The target is a helix-turn-helix protein from Pseudonocardiaceae.

Target sequence: MSQNLDEFAGNSAADADQARIDAEDCGRLIEVARTEKGWSRTHLAETAGVPETEVIAFEEGRTSPVEPMLSTLLQAMGHI

Starting nanobody, numbered sequentially: QVQLQESGGGLVQAGGSLTLSCAVSGLTVSFFSMGWFRQAPGKEREFVAAITAIRGDTYYTDSVKGRFTISRDNAKNTVFLQMNSLKPEDTAVYYCAAQVVIRGRTIDQQDFYDYWGQGTQVTVSS

This is the structural model for those sequences.
């Protein structure tokens, strides 16, 4: 499923800004958790069973913060 | 298995203070947004307070601002609600809840919380 900025009538710039903030917050959460364990992005990706490019994009806030990626990464690190 | 267990409720006179605790197992509280909700007799459950994952920003419903404080102790994996200047209108069952996905616009919406405690009764007498 994909979502674009005009999917909701009224062209919500505030919703787009909030999505960016949420993505950055989720990415920072994963980076903090990963670095606390001393793990590389490669190790997290291998443990979680996802491509390293997806971990990089997620940590950099370039990925929509939709499930199940956040839960998958936290679970790989033992936080859930 | 994720478990949230509230405690610290009871009977208190108006103007008094009470501290609620939410002991959490099965998740690390600092990585989740945590919230308190309450349900008074005959009313729908309503948002009280929340603290965000990582940053720890706090949010409160208007009726409790300046009187209630949400906090967390990461070493104890526990969330607290300090309630001061209590009023009879604060009488309710108070619930602790956890939100897995960080969504800033839904911090006050119960439908976006994934895990819930069983609640603790707070009764404020006049």
């Amino acid at each position: 499923m994909s979502q674009n900025l005009d999917e909701f009538a009224g062209n919500s710039a505030a919703d787009a800004d909030q999505a960016r903030i949420d993505a950055e917050d989720c990415g920072r959460l994963i980076e903090v958790a990963r670095t606390e364990k001393g793990w590389s992005r490669t190790h997290l990706a291998e443990t979680a069973g996802v491509p390293e490019t997806e971990v990089i994009a997620f940590e950099e806030g370039r990925t929509s913060p939709v499930e199940p990626m956040l839960s998958t990464l936290l679970q790989a690190m033992g936080h859930i | 298995q994720v478990q949230l267990q509230e405690s610290g409720g009871g009977l208190v006179q108006a103007g008094g203070s009470l501290t609620l605790s939410c002991a959490v197992s099965g998740l690390t509280v600092s990585f989740f947004s945590m919230g308190w909700f309450r349900q008074a007799p005959g009313k729908e459950r309503e948002f009280v307070a929340a603290i965000t994952a990582i940053r720890g920003d706090t949010y409160y419903t208007d009726s409790v601002k300046g009187r209630f404080t949400i906090s967390r102790d990461n070493a104890k994996n526990t969330v607290f609600l300090q309630m001061n200047s209590l009023k009879p209108e604060d009488t309710a069952v108070y619930y602790c809840a956890a939100q897995v996905v960080i969504r800033g616009r839904t911090i006050d919406q119960q439908d976006f919380y994934d895990y819930w405690g069983q609640g603790t009764q707070v009764t404020v007498s006049s």

All structures and binding effects described here are computed predictions, not measurements.

Given p.Phe31Tyr, binding is expected to be essentially unaltered. In the binder's CDR1 loop, Phe31 rests against target Leu29, Ala33 and His79. Tyrosine adds a hydrogen bond to target Glu36 but gives up Leu29, while binder Ile54 picks up target Val32. The gains and the loss may cancel, and the starting design remains the incumbent.

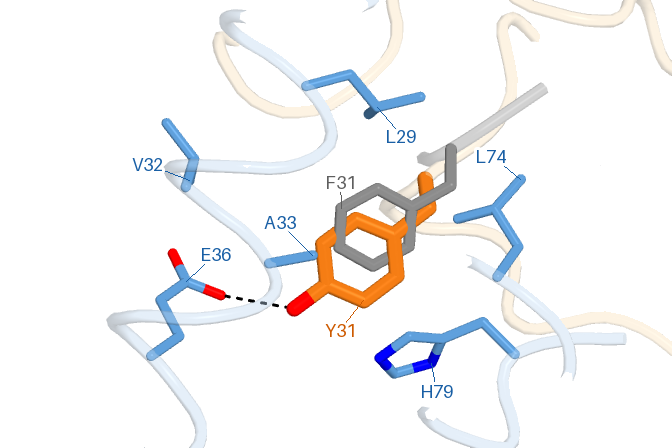
The p.Phe31Tyr site, with the old side chain gray, the new one orange, and target residues including Leu29, Glu36 and His79 blue. Here and below, any dashes link polar atoms that lie close in one sampled model; some don't hold up in repeat predictions, and the text doesn't count them.

With the incumbent as the baseline, p.Val100Ile keeps predicted affinity about level and is not adopted. Val100, in CDR3, only grazes target Glu67, Leu70, Ser71 and Ile80. Isoleucine brushes the same residues except Ile80, so its extra carbon apparently finds no useful packing.

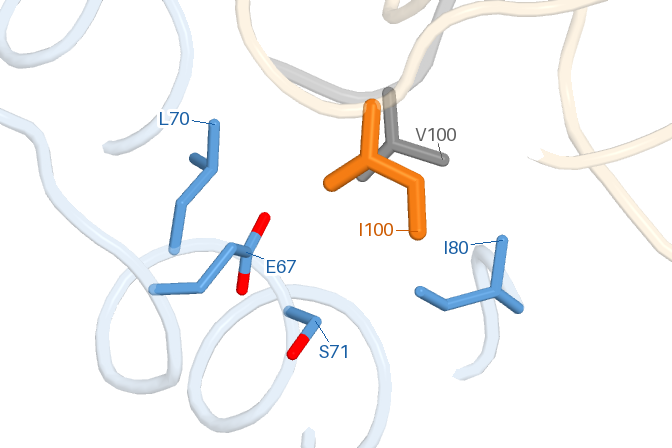
Substitution p.Val100Ile beside target Glu67, Leu70, Ser71 and Ile80.

Mutant p.Phe31Ser has diminished predicted binding and is discarded. Serine is probably too small to replace the ring lying against target Leu29, Ala33 and His79, although the variant cannot be placed reliably enough to show its contacts.

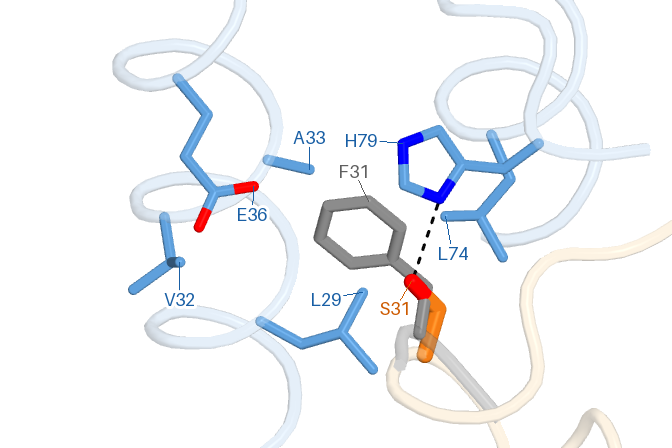
Substitution p.Phe31Ser with target Leu29, Ala33, Glu36 and His79.

Given p.Thr28Asn, weaker binding is expected, and the incumbent stands. Thr28 in CDR1 packs against target His79 and hydrogen-bonds to it, including backbone to backbone. The variant has no dependable bound structure, but asparagine's longer, more polar side chain may fit this close arrangement poorly.

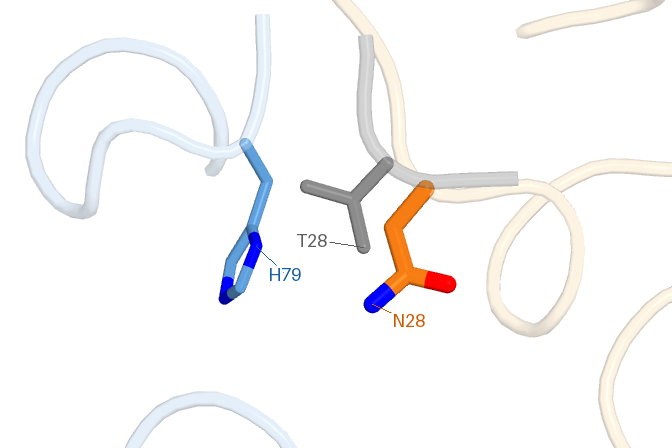
Substitution p.Thr28Asn beside target His79.

Relative to the incumbent, p.Phe31Asn lowers predicted affinity and is set aside. Its position on the target is uncertain. As with serine, a plausible cost is the loss of a broad aromatic surface against target Leu29, Ala33 and His79.

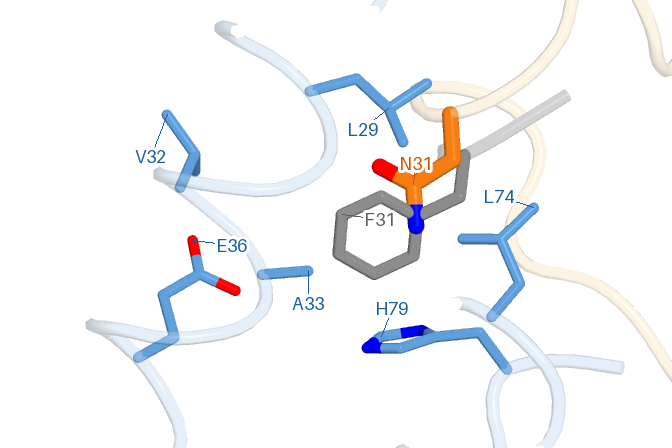
Substitution p.Phe31Asn with target Leu29, Ala33, Glu36 and His79.

Mutant p.Ile54Leu shows enhanced predicted binding and becomes the incumbent. Ile54 in CDR2 contacts target Leu29, whereas leucine also reaches Arg28 and Val32. The two side chains are isomers, so the benefit probably comes from shape: branching farther from the backbone seems to spread leucine's methyl groups over more of the target helix.

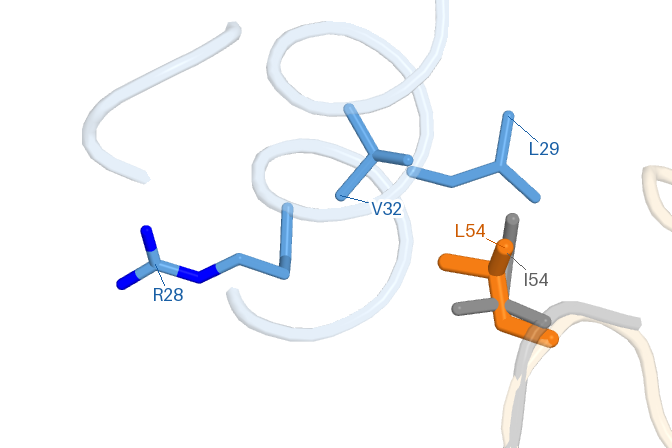
Substitution p.Ile54Leu with target Arg28, Leu29 and Val32.

Given p.Thr28Ile, binding is expected to be greatly diminished, so threonine stays. Isoleucine keeps threonine's branching but is bulkier and lacks its hydroxyl, which could upset the hydrogen bonding to target His79. No trustworthy complex emerges to confirm this. Together with the asparagine round, the result suggests that both size and polar geometry matter here.

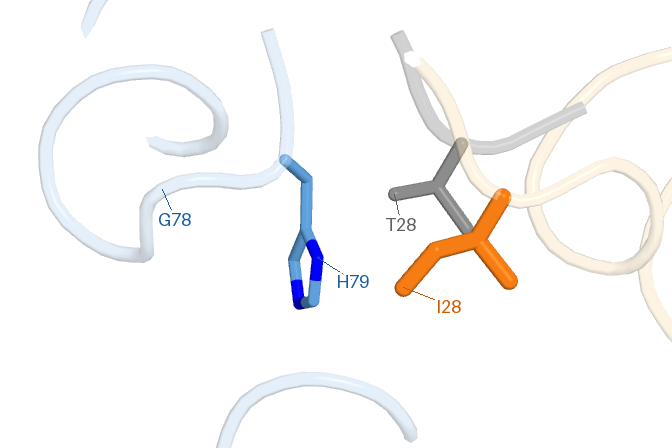
Substitution p.Thr28Ile beside target Gly78 and His79.

Against the incumbent, p.Val101Pro sharply lowers predicted affinity and is rejected. Val101 in CDR3 lies against target Glu67, while the proline variant has no clear binding mode. Proline removes a backbone hydrogen-bond donor and restricts backbone rotation, so it may distort the loop.

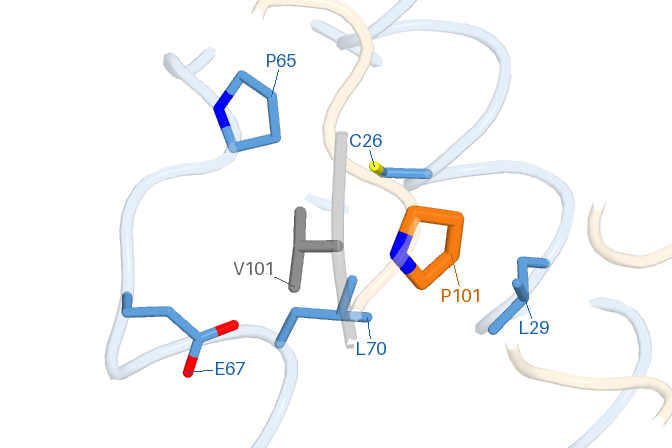
Variant p.Val101Pro laid onto the earlier design's pose, with target Pro65, Glu67 and Leu70.

For mutant p.Val100Asn, predicted binding is diminished, and valine is retained. Where valine only skims the target, asparagine forms a hydrogen bond to Glu67, but neighboring binder Val101 loses its packing on that same residue. The new bond probably fails to repay the lost packing and the cost of stripping water from polar groups.

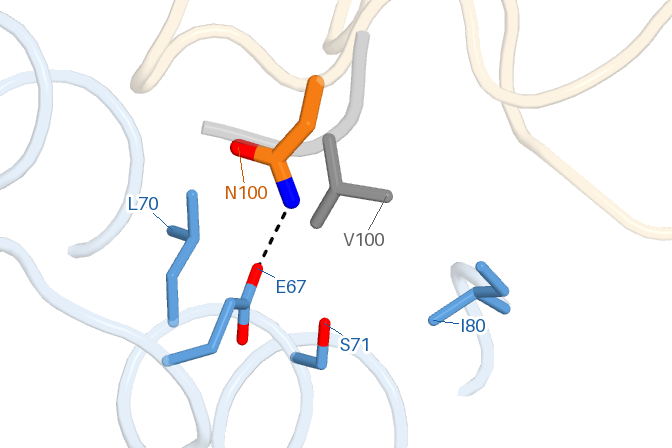
Substitution p.Val100Asn with target Glu67, Leu70, Ser71 and Ile80.

Given p.Arg103His, binding is expected to stay about the same, leaving the incumbent in place. Arg103 in CDR3 makes only glancing contact with target Asp22, and histidine forms a hydrogen bond to it. That bond may merely compensate for removing a positive charge near an acidic residue.

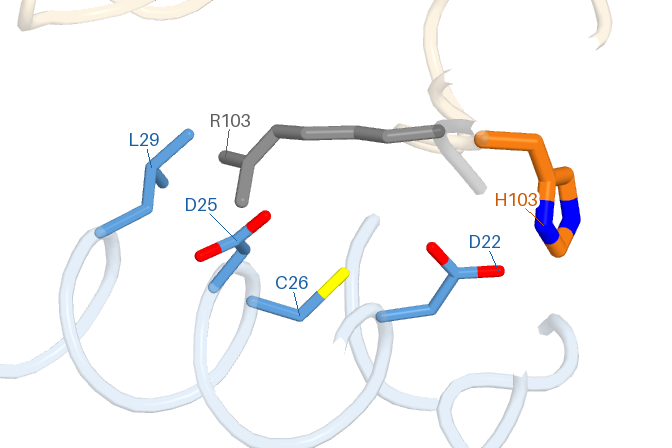
Substitution p.Arg103His with target Asp22, Asp25, Cys26 and Leu29.

Compared with the incumbent, p.Gly26Thr reduces computed affinity and is dropped. Binder Gly26 lightly touches target His79 and Ile80, and threonine is similarly peripheral, near Gly78 and His79. The main losses lie elsewhere: binder Thr28 gives up its backbone hydrogen bond and packing with His79, and binder Tyr115 leaves Ile80. Glycine's flexibility may allow the CDR1 conformation that supports these contacts.

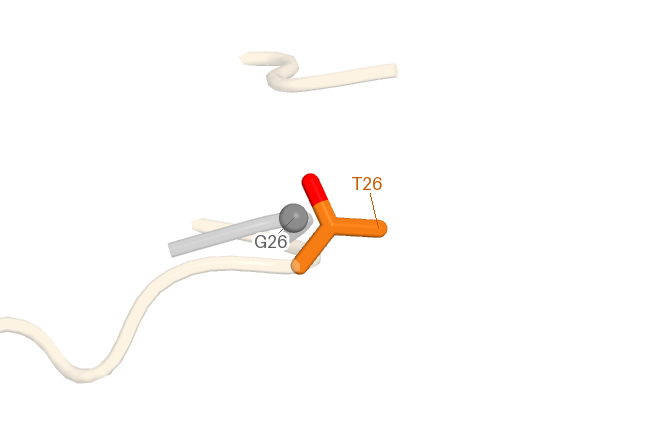
The p.Gly26Thr site, with the old binder laid onto the new pose and no target residue near enough to draw.

Mutant p.Leu27Phe has severely diminished predicted binding and is not kept. Leu27 in CDR1 sits against target Ile80. A larger, rigid ring may crowd this spot or displace the loop, though the variant's placement is too uncertain to tell.

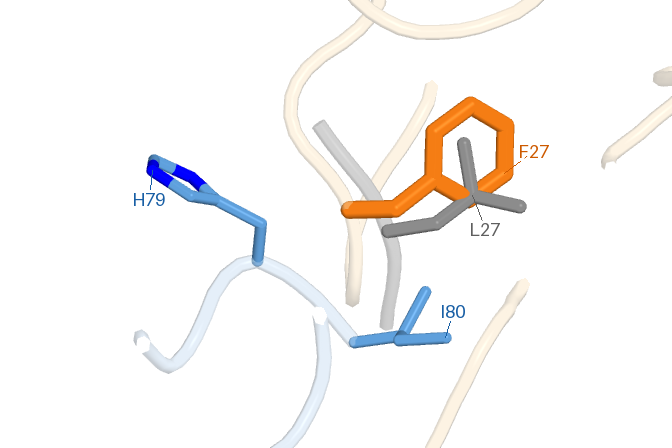
Substitution p.Leu27Phe beside target His79 and Ile80.

Given p.Phe31Ser, now on the Leu54 background, reduced binding is again expected, and the incumbent holds. Here Phe31 contacts target Leu29, Ala33, Leu74 and His79. Serine retains only His79 and forms a hydrogen bond to it, while binder Thr28 loses one to the same residue. The polar contact appears to be a poor exchange for the ring's hydrophobic coverage.

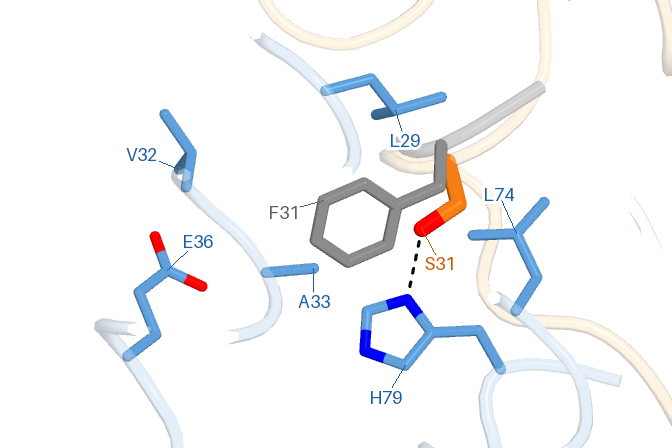
Substitution p.Phe31Ser with target Leu29, Ala33, Leu74 and His79.

With the incumbent as the baseline, p.Ser30Arg raises predicted affinity and is carried forward alongside Leu54. Ser30 in CDR1 has no persistent contact with the target, but arginine forms a salt bridge with target Glu36. Its length and positive charge seem to extend the interface without sacrificing existing packing.

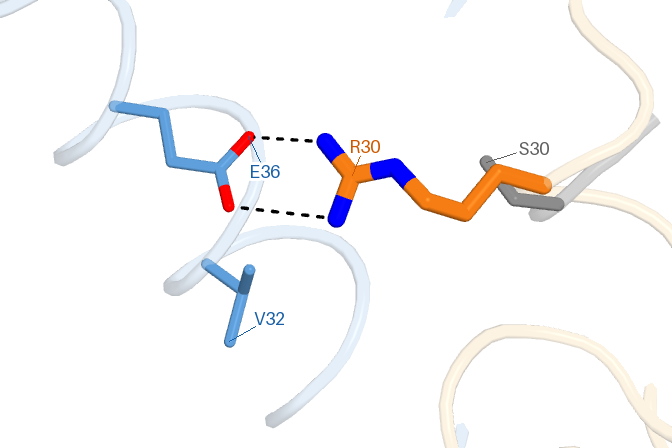
Substitution p.Ser30Arg beside target Val32 and Glu36.

In mutant p.Asp108Pro, predicted binding is roughly preserved, and the substitution is not taken up. Neither residue at this CDR3 position engages the target steadily. Binder Arg105 loses its packing against target Gln18, which suggests that this contact contributes little.

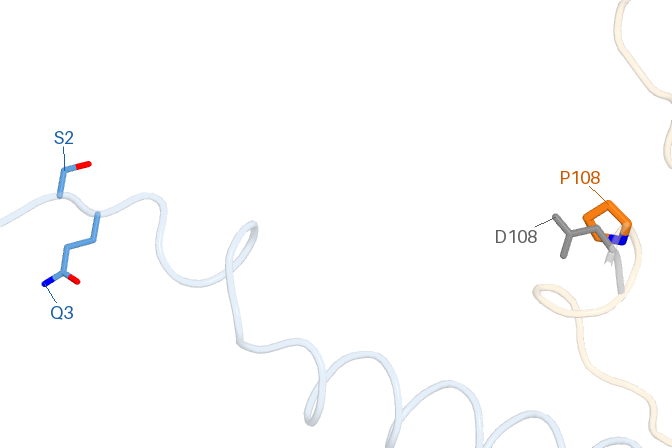
Substitution p.Asp108Pro with target Ser2 and Gln3.

Given p.Phe31Tyr, now alongside Arg30 and Leu54, improved binding is expected, and the variant becomes the incumbent. Tyrosine keeps phenylalanine's contacts with target Leu29, Ala33 and His79 and adds a hydrogen bond to Glu36. Binder Phe32 also gains packing against His79. In the first round, the same substitution surrenders Leu29 and is neutral. The intervening substitutions may position the ring so that it can keep its packing while using its hydroxyl, but their separate roles are untested.

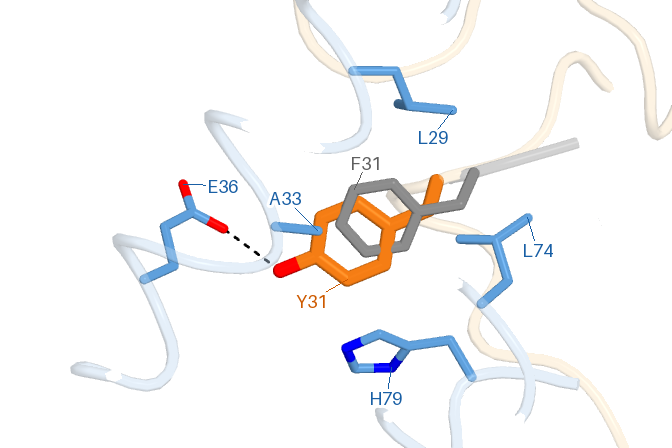
Substitution p.Phe31Tyr with target Leu29, Ala33, Glu36 and His79.

Relative to the incumbent, p.Ile102Val lowers predicted affinity, so isoleucine remains. Ile102 in CDR3 spans target Asp25, Cys26 and Leu29, whereas valine reaches only Cys26. Removing one carbon apparently leaves the side chain too short to cover this stretch of helix.

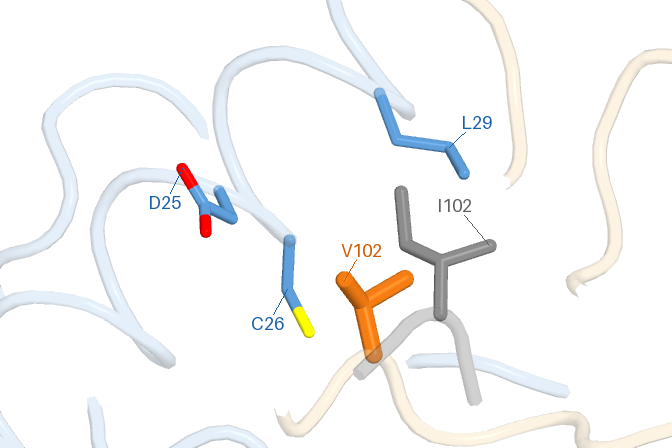
Substitution p.Ile102Val with target Asp25, Cys26 and Leu29.

The best design overall is p.Ser30Arg + p.Phe31Tyr + p.Ile54Leu, which is predicted to bind far better than the starting nanobody.

Final sequence: QVQLQESGGGLVQAGGSLTLSCAVSGLTVRYFSMGWFRQAPGKEREFVAAITALRGDTYYTDSVKGRFTISRDNAKNTVFLQMNSLKPEDTAVYYCAAQVVIRGRTIDQQDFYDYWGQGTQVTVSS

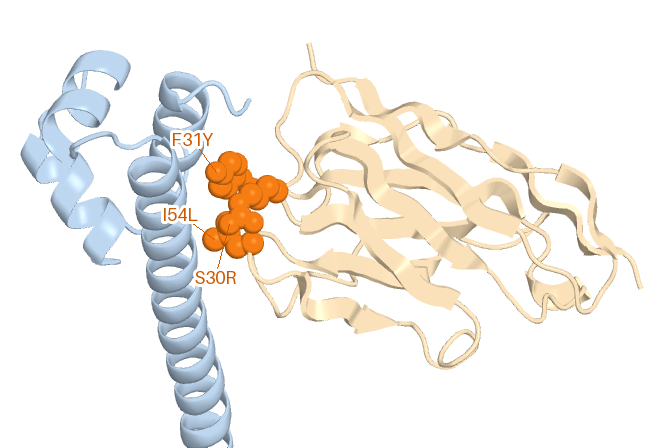
The final complex, with the target pale blue, the binder pale orange, and the side chains of binder Arg30, Tyr31 and Leu54 as orange spheres.

For this target, the predictions favor a binder that covers the helical surface around target Leu29, Val32 and Ala33 while holding the loop residues His79 and Ile80. On the helix, they prefer an aromatic ring at binder position 31, leucine at 54 and isoleucine at 102. At the loop, they favor binder Thr28 for its hydrogen bonds to His79, with Leu27, Phe32 and Tyr115 gathered around Ile80. Binder Val101 adds packing against target Val66, Glu67 and Leu70.

Polar contacts appear to help when they leave this packing intact, as binder Arg30 and Tyr31 do at target Glu36. Binder Arg103 pairs with target Asp22 in the final model, although histidine does about as well on an earlier background. The predictions disfavor small polar residues at 31, a shorter side chain at 102, asparagine at 100 and proline at 101. They also argue for leaving binder Gly26, Leu27 and Thr28 alone, since every substitution tried there weakens computed binding.